Side-chain substitutions in a nanobody directed at a Dabb family protein

The target is a Dabb family protein from Alicyclobacillus.

Target sequence: MVEHVVLFKFGPHTTDEQMQECIEKAATLQDEIPGIVDFVAGRDFSGRNQGFQVGLTVRFKDREALDHYIPHPKHQEFVQYTLDIGRQDIIVLDFEI

Starting nanobody sequence: EVQLVESGGGLVQPGGSLTLSCAASGSISSFDLMAWYRQAPGKKRELVAGISSSGSAFYMDSVKGRFTISRDNAKNSVYLQMNSLRAEDTAVYYCAAIDTSYDHDYDFTMYWGQGTLVTVSS

Predicted complex (target, then binder):
């Protein structure tokens, strides 16, 4: 299985409501895109985030499922939404479990 | 800069076969993914098939068992073998190269060909 971890940094004008909508929109991808075993997203509560306020993890059945996810039109729509609401940076980790 | 040129489109009868080719002007070995998309008139562009740099392939459900994607890094080319063609396969087919190493956005940069028309008509 493959774990896909993403942290998002949003700008100073991005609202809490927009970040919550981001989390909710991300969660819909598991119903639209095959090969997702588990999906979790949320806001940081620790304050040790270095400005990355939202995180998500996506567990894929294998590397092929991740490869299919990346170019998927629904994933592309989600990526554009994050840019539209003020995404300034991301961190991505992909690892096998 | 990578430039992609598709070829092999044309008119074919239902049940027929075509092979689409996509030639790149630069090395495709630098891309993690190469893919074929298609767009029928009045419809959104859809992902048809993709292939990783390691040769692992994936397909949309409606083409599984009929289409085969392959890549030849030495020839800087990707191919789509289309068998058992149906009227609903009629579309402009686009080759895409996907660069996932773009670290500022983590996302991917997509490079597109000009498209090649496939018409399946009785």
């Amino acid at each position: 299985m493959v774990e896909h971890v993403v942290l998002f940094k949003f700008g100073p004008h991005t609202t809490d409501e927009q970040m919550q909508e981001c989390i909710e929109k991300a969660a819909t991808l598991q119903d639209e895109i095959p090969g997702i075993v588990d999906f979790v997203a949320g806001r940081d509560f620790s304050g040790r985030n270095q400005g990355f306020q939202v995180g998500l993890t996506v567990r894929f059945k294998d590397r092929e499922a991740l490869d299919h996810y990346i170019p998927h039109p629904k994933h592309q729509e989600f990526v554009q939404y994050t840019l539209d609401i003020g995404r300034q940076d991301i961190i991505v980790l992909d690892f096998e479990i | 800069e990578v430039q992609l040129v598709e070829s092999g489109g044309g008119l074919v009868q239902p049940g027929g076969s075509l092979t689409l080719s996509c030639a790149a002007s630069g090395s495709i070995s630098s891309f993690d993914l190469m893919a074929w998309y298609r767009q029928a008139p009045g419809k959104k562009r859809e992902l048809v098939a993709g292939i990783s740099s390691s040769g692992s392939a994936f397909y949309m459900d409606s083409v599984k068992g009929r289409f085969t994607i392959s890549r030849d890094n030495a020839k800087n080319s990707v191919y789509l073998q289309m068998n058992s063609l149906r009227a609903e396969d009629t579309a402009v087919y686009y080759c895409a190269a996907i660069d996932t190493s773009y670290d500022h956005d983590y996302d991917f940069t997509m490079y597109w060909g000009q498209g090649t028309l496939v018409t399946v008509s009785s």

All structures and binding outcomes described here come from computed models of the interface, not from measurements.

(1) The first candidate carries Phe58Leu in the binder's CDR2, where the phenylalanine lies against target Asp67, His68 and Pro71. Phe58Leu is expected to weaken binding, and the starting design remains the current lead. The variant cannot be placed reliably on the target, but a plausible inference is that leucine covers this patch less well than a broad, flat ring.

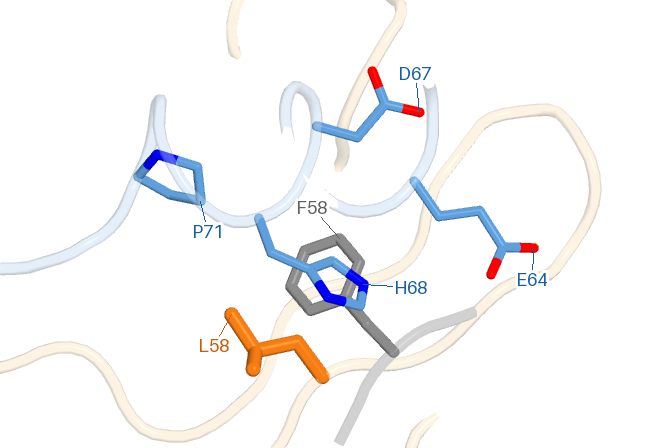
Phe58Leu beside target Glu64, Asp67, His68 and Pro71, with the old side chain in gray, the new one in orange and target residues in blue. Each close-up shows one of several predicted models, with close polar atoms joined by dashes; the text follows the consensus of the predictions, so the two can differ.

(2) Ser52Asn replaces a CDR2 serine that only grazes target Asp67. The substitution boosts predicted affinity, and this candidate becomes the current lead. Asn52 forms a hydrogen bond with Asp67, probably because its longer side chain brings an amide donor within reach of this helical aspartate.

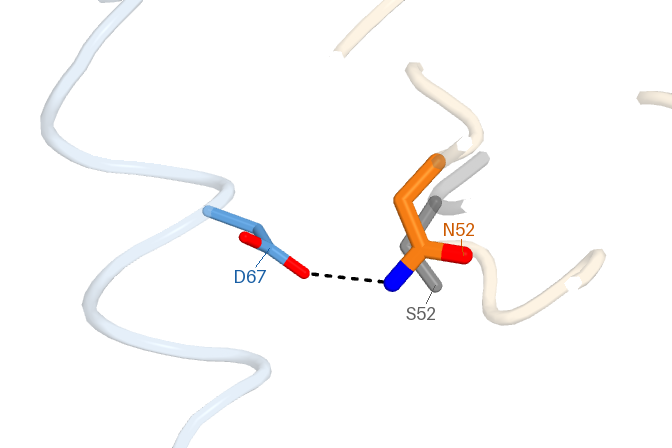
Ser52Asn beside target Asp67.

(3) Leu33Tyr+Phe58Leu alters a CDR1 leucine that rests on target Asp67, Ile70 and Pro71, together with the ring that now meets target Glu64, Asp67 and His68. With the pair installed, the nanobody is predicted to be an inferior binder, and neither change is kept. No dependable pose emerges. Since Phe58Leu was unfavorable alone, the result says little about the tyrosine.

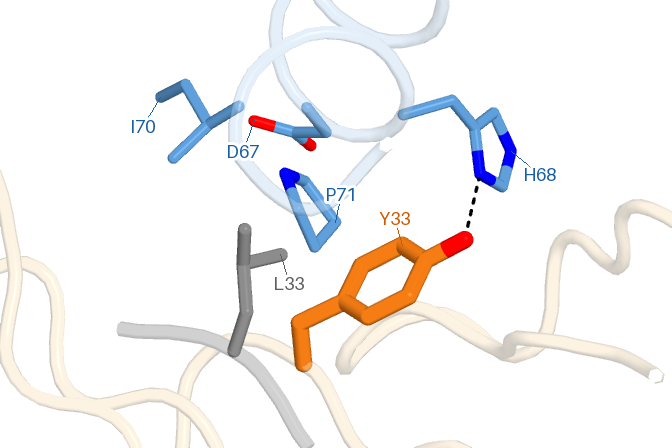
Leu33Tyr beside target Asp67, His68, Ile70 and Pro71.

(4) Ala57Pro+Phe108Leu changes a CDR2 alanine in marginal contact with target Glu64 and a CDR3 phenylalanine that touches target Ile70, Gln76 and Val79. The modelled association seems to hold, and the current lead is retained. Pro57 stays peripheral and Leu108 keeps only Ile70, while binder Leu47 and His104 gain contacts with target His68 and Asp89, respectively. These gains may offset the loss of the ring.

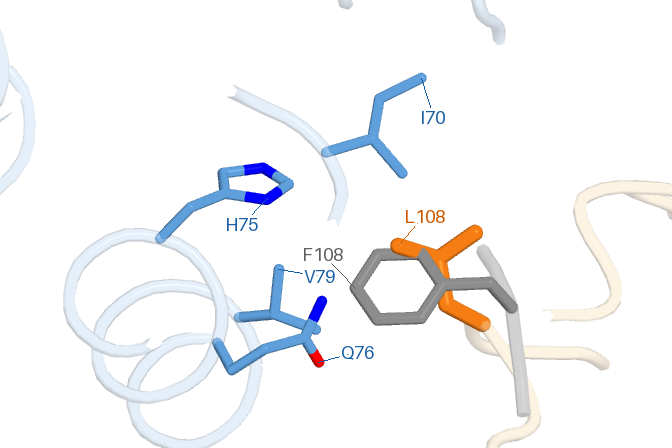
Phe108Leu beside target Ile70, His75, Gln76 and Val79.

(5) Leu33Arg+Asp107Ala replaces the leucine over target Asp67, Ile70 and Pro71 and a CDR3 aspartate that forms a salt bridge with target Arg87. The variant shows much poorer predicted binding and is set aside, with no credible placement on the target. Alanine cannot make the salt bridge, and arginine would bring a charge to partly nonpolar surroundings, so either could be responsible.

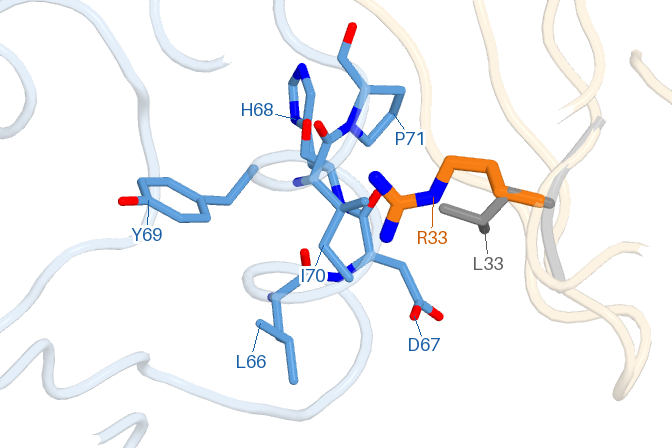
Leu33Arg, superposed on the earlier design's pose, beside target residues Leu66 to Pro71.

(6) Ile98Phe+Tyr106Phe modifies two CDR3 residues, the first seated on target Pro71 and the second just brushing target Ile90. The computed verdict is reduced binding, so the current lead stands. Both phenylalanines keep their predecessors' contacts, but the binder's framework Tyr37 loses touch with target Pro73. Extra bulk at position 98 may disturb the nearby fit, although the missing hydroxyl at 106 cannot be excluded.

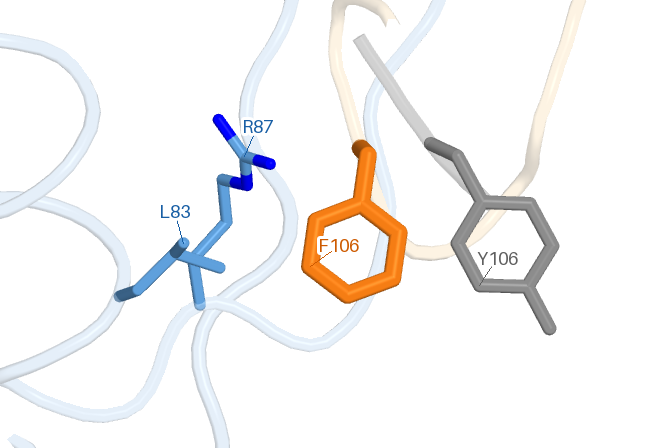
Tyr106Phe beside target Leu83 and Arg87.

(7) Phe58Leu is next made alone in the Asn52 background, removing the ring from target Glu64, Asp67 and His68. It is expected to weaken binding greatly and is not adopted. The binder's position is again uncertain, and the Asn52 hydrogen bond apparently cannot make up for the lost aromatic packing.

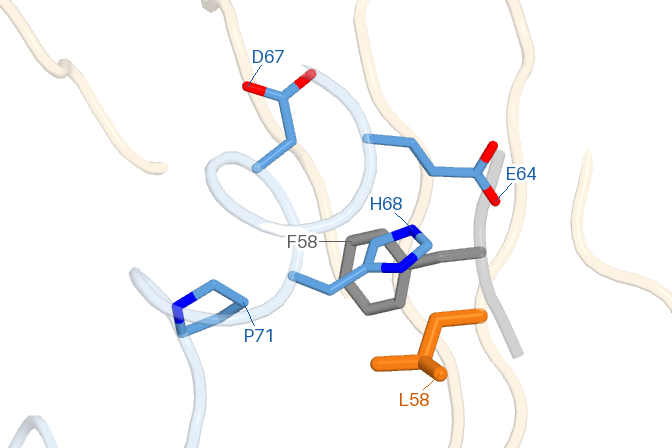
Phe58Leu beside target Glu64, Asp67, His68 and Pro71.

(8) Leu33Glu puts an acidic side chain where leucine meets target Asp67, Ile70 and Pro71. The substitution severely compromises predicted affinity and is discarded. There is no trustworthy pose to inspect, but a carboxylate here would probably be repelled by Asp67 and poorly solvated against the two nonpolar residues.

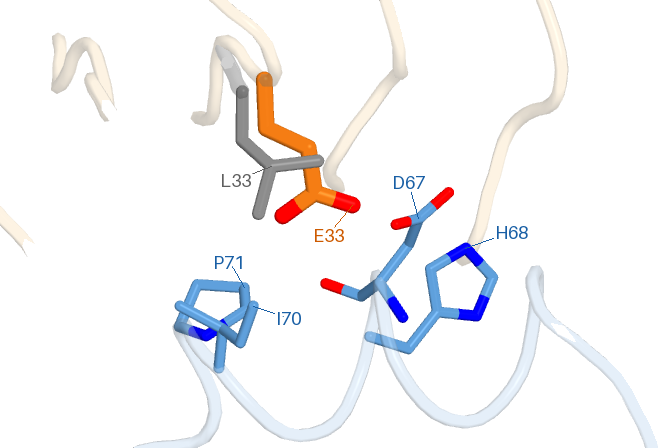
Leu33Glu beside target Asp67, His68, Ile70 and Pro71.

(9) Leu33Tyr+Phe108Leu exchanges the leucine on target Asp67, Ile70 and Pro71 and the phenylalanine on target Ile70, Gln76 and Val79. With both installed, the nanobody is predicted to be a superior binder, and it becomes the current lead. Tyr33 hydrogen-bonds to Asp67 while lying against it and Ile70, Leu108 contacts Gln76, and binder Tyr106 gains a backbone hydrogen bond to target Arg87. Tyrosine plausibly suits this mixed surface by offering both a ring and an uncharged donor, although its contribution is not separated from that of Leu108.

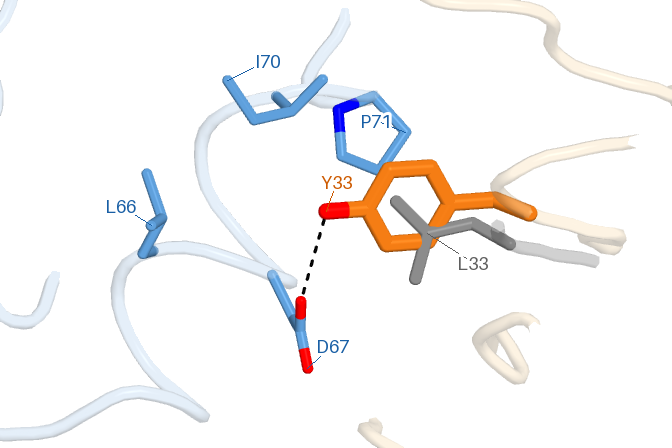
Leu33Tyr beside target Leu66, Asp67, Ile70 and Pro71.

(10) Phe58Leu+Met110Leu replaces the ring spanning target Glu64, Asp67, His68 and Pro71 and a CDR3 methionine that touches target Gln76. The modelled association seems to deteriorate sharply, and the pair is dropped. The new contacts cannot be assigned with confidence. Earlier candidates suggest that Phe58Leu could suffice to cause the decline, leaving the effect of Met110Leu unknown.

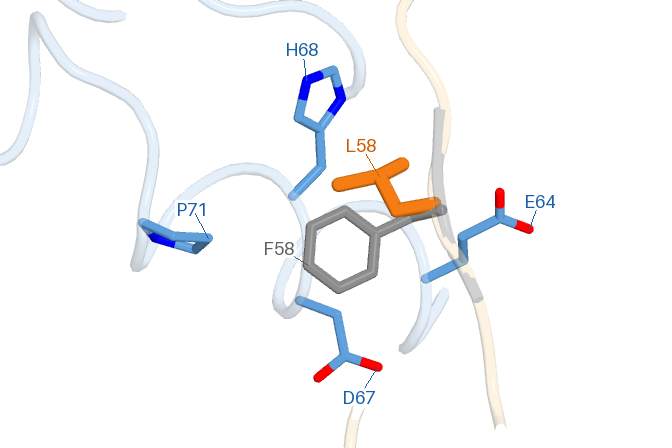
Phe58Leu, superposed on the earlier design's pose, beside target Glu64, Asp67, His68 and Pro71.

(11) Phe58Leu is now made alone in the Tyr33-bearing lead, where the ring covers the same target residues. The variant shows poorer predicted binding and is not kept. The binder shifts, leaving Leu58 against target Pro34 and His68. Binder Tyr33 moves its hydrogen bond from target Asp67 to His68 and trades contact with Ile70 for His68 and Pro71, while binder Tyr37 loses its hydrogen bond to the Pro71 backbone. Phe58 thus appears to hold neighboring interactions in register.

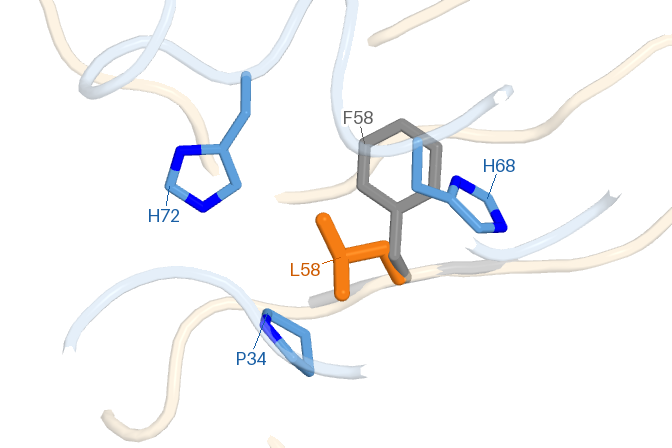
Phe58Leu, with the old binder superposed on the new pose, beside target Pro34, His68 and His72.

(12) Ala57Pro alone changes the alanine that skims target Glu64. The computed verdict is essentially unchanged binding, and the current lead stays in place. Pro57 is just as marginal a contact, and binder Tyr106 loses its packing against target Ile90 at no evident cost. Position 57 seems to tolerate a constrained backbone while contributing little itself.

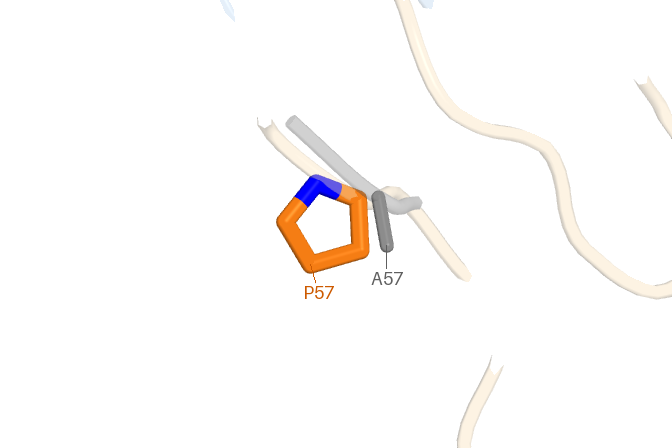
Ala57Pro, with no target residue near enough to be drawn.

(13) Ala57Pro+Thr100Ile combines that substitution near target Glu64 with one at a CDR3 threonine that scarcely reaches target Ile70. The pair is expected to improve binding, and both changes enter the current lead. Neither new residue makes appreciably more contact. Elsewhere, binder His104 gains a backbone-to-backbone hydrogen bond with target Ile90, and binder Tyr106 meets target Val92 while giving up its backbone bond to Arg87. Because Ala57Pro alone was neutral, the gain seems to require Thr100Ile, possibly in concert with the proline. Its own contacts do not explain the effect, but it may help settle CDR3 against the target strand.

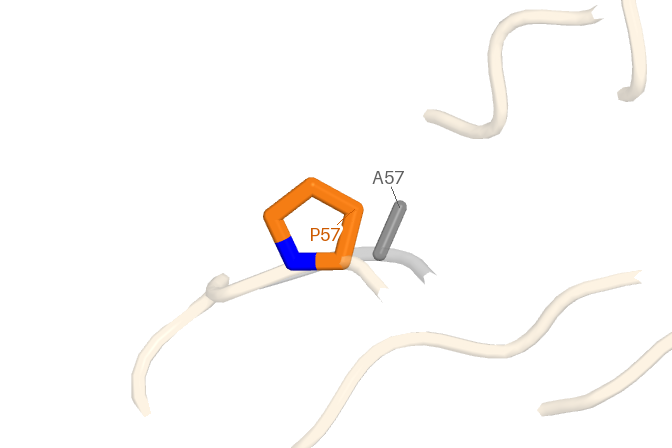
The Ala57Pro site of this candidate, with no target residue near enough to be drawn.

(14) Ile98Phe+His104Pro replaces an isoleucine now only lightly touching target Pro71 and the histidine that lies on target Asp89 and bonds to the Ile90 backbone. The pair severely compromises predicted affinity and is rejected, yielding no reliable pose. Proline lacks an amide hydrogen and restricts the backbone, which could disrupt pairing with the strand. However, Ile98Phe also appeared in an earlier unfavorable pair and may contribute.

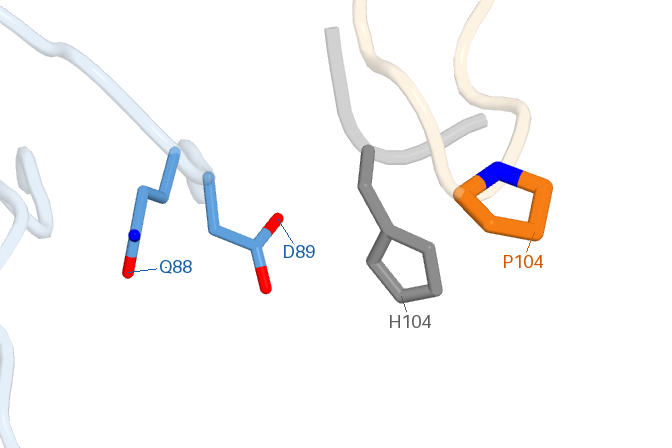
His104Pro beside target Gln88 and Asp89.

(15) Phe58Thr+His104Tyr alters the ring on target Glu64, Asp67, His68 and Pro71 and the histidine at target Asp89 and Ile90. With these installed, the nanobody is predicted to be a far inferior binder, so the current lead is unchanged. No convincing complex is obtained. Threonine is probably too small to replace the ring, though the tyrosine's share is unresolved.

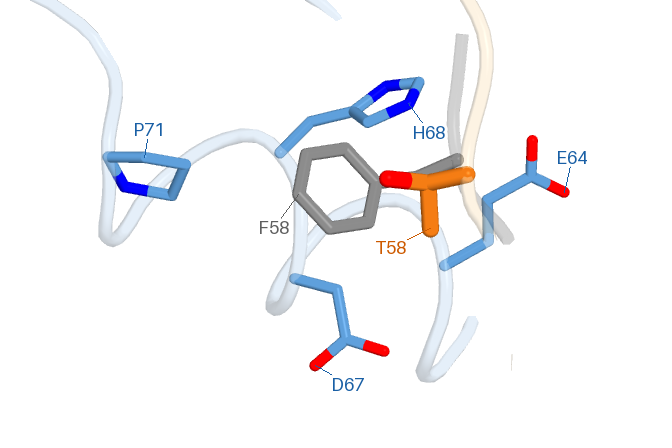
Phe58Thr beside target Glu64, Asp67, His68 and Pro71.

(16) Phe58Ile+His104Tyr changes the same two residues, which contact the target's Glu64 to Pro71 patch and its strand at Asp89 and Ile90. The modelled association seems to deteriorate markedly, and the candidate is not carried forward. Its binding geometry remains undetermined. The result fits the idea that hydrophobicity alone is insufficient at position 58, but His104Tyr is never examined separately.

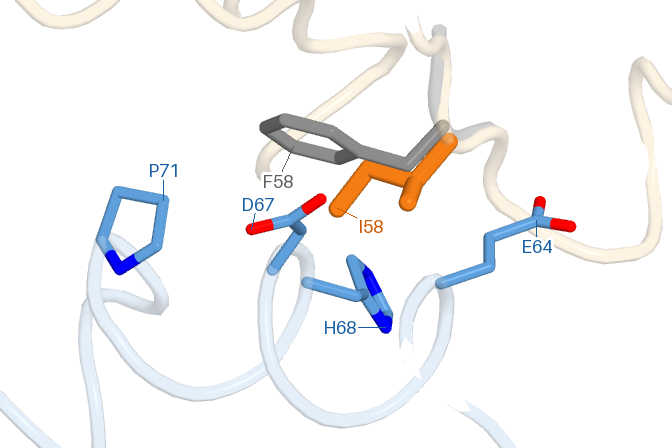
Phe58Ile, superposed on the earlier design's pose, beside target Glu64, Asp67, His68 and Pro71.

The best design overall is candidate 13, which carries Leu33Tyr+Ser52Asn+Ala57Pro+Thr100Ile+Phe108Leu, numbered sequentially along the chain rather than by an antibody scheme. It is predicted to bind far better than the starting nanobody, with moderate confidence in the modelled interface.

Final sequence: EVQLVESGGGLVQPGGSLTLSCAASGSISSFDYMAWYRQAPGKKRELVAGINSSGSPFYMDSVKGRFTISRDNAKNSVYLQMNSLRAEDTAVYYCAAIDISYDHDYDLTMYWGQGTLVTVSS

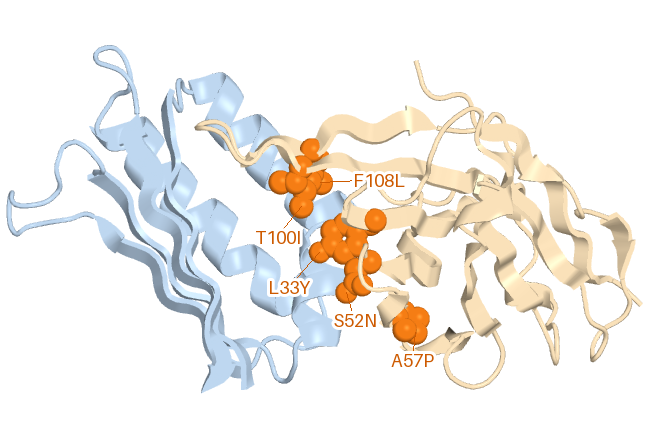
The whole final complex, with the target in pale blue, the binder in pale orange and side chains that differ from the start as orange spheres.

The predictions favor a binder that engages two regions of this target. At the helix and loop from target Glu64 to Pro73, the best-supported preference is phenylalanine at binder position 58. Uncharged hydrogen-bond donors suit target Asp67, with asparagine at binder position 52 and tyrosine at 33, the latter favored in company with Leu108, which rests on target Ile70 and Gln76. The binder's framework completes this patch, with Tyr37 bonding to the backbone of target Pro71 and Leu47 lying against His68 and Pro71.

From target Arg87 to Val92, the models favor close engagement by CDR3. Binder His104 pairs with the backbone of target Ile90, binder Tyr106 covers Ile90 and Val92, and binder Asp105 and Asp107 hold Arg87 through a backbone hydrogen bond and a salt bridge, respectively. Isoleucine at binder position 100 appears to help indirectly, and proline at 57 is tolerated.

The predictions argue most directly against leucine at binder position 58 and glutamate at 33. On the weaker evidence of paired substitutions, they also discourage threonine or isoleucine at 58, arginine at 33, phenylalanine at 98, replacement of His104, and removal of the charge at 107.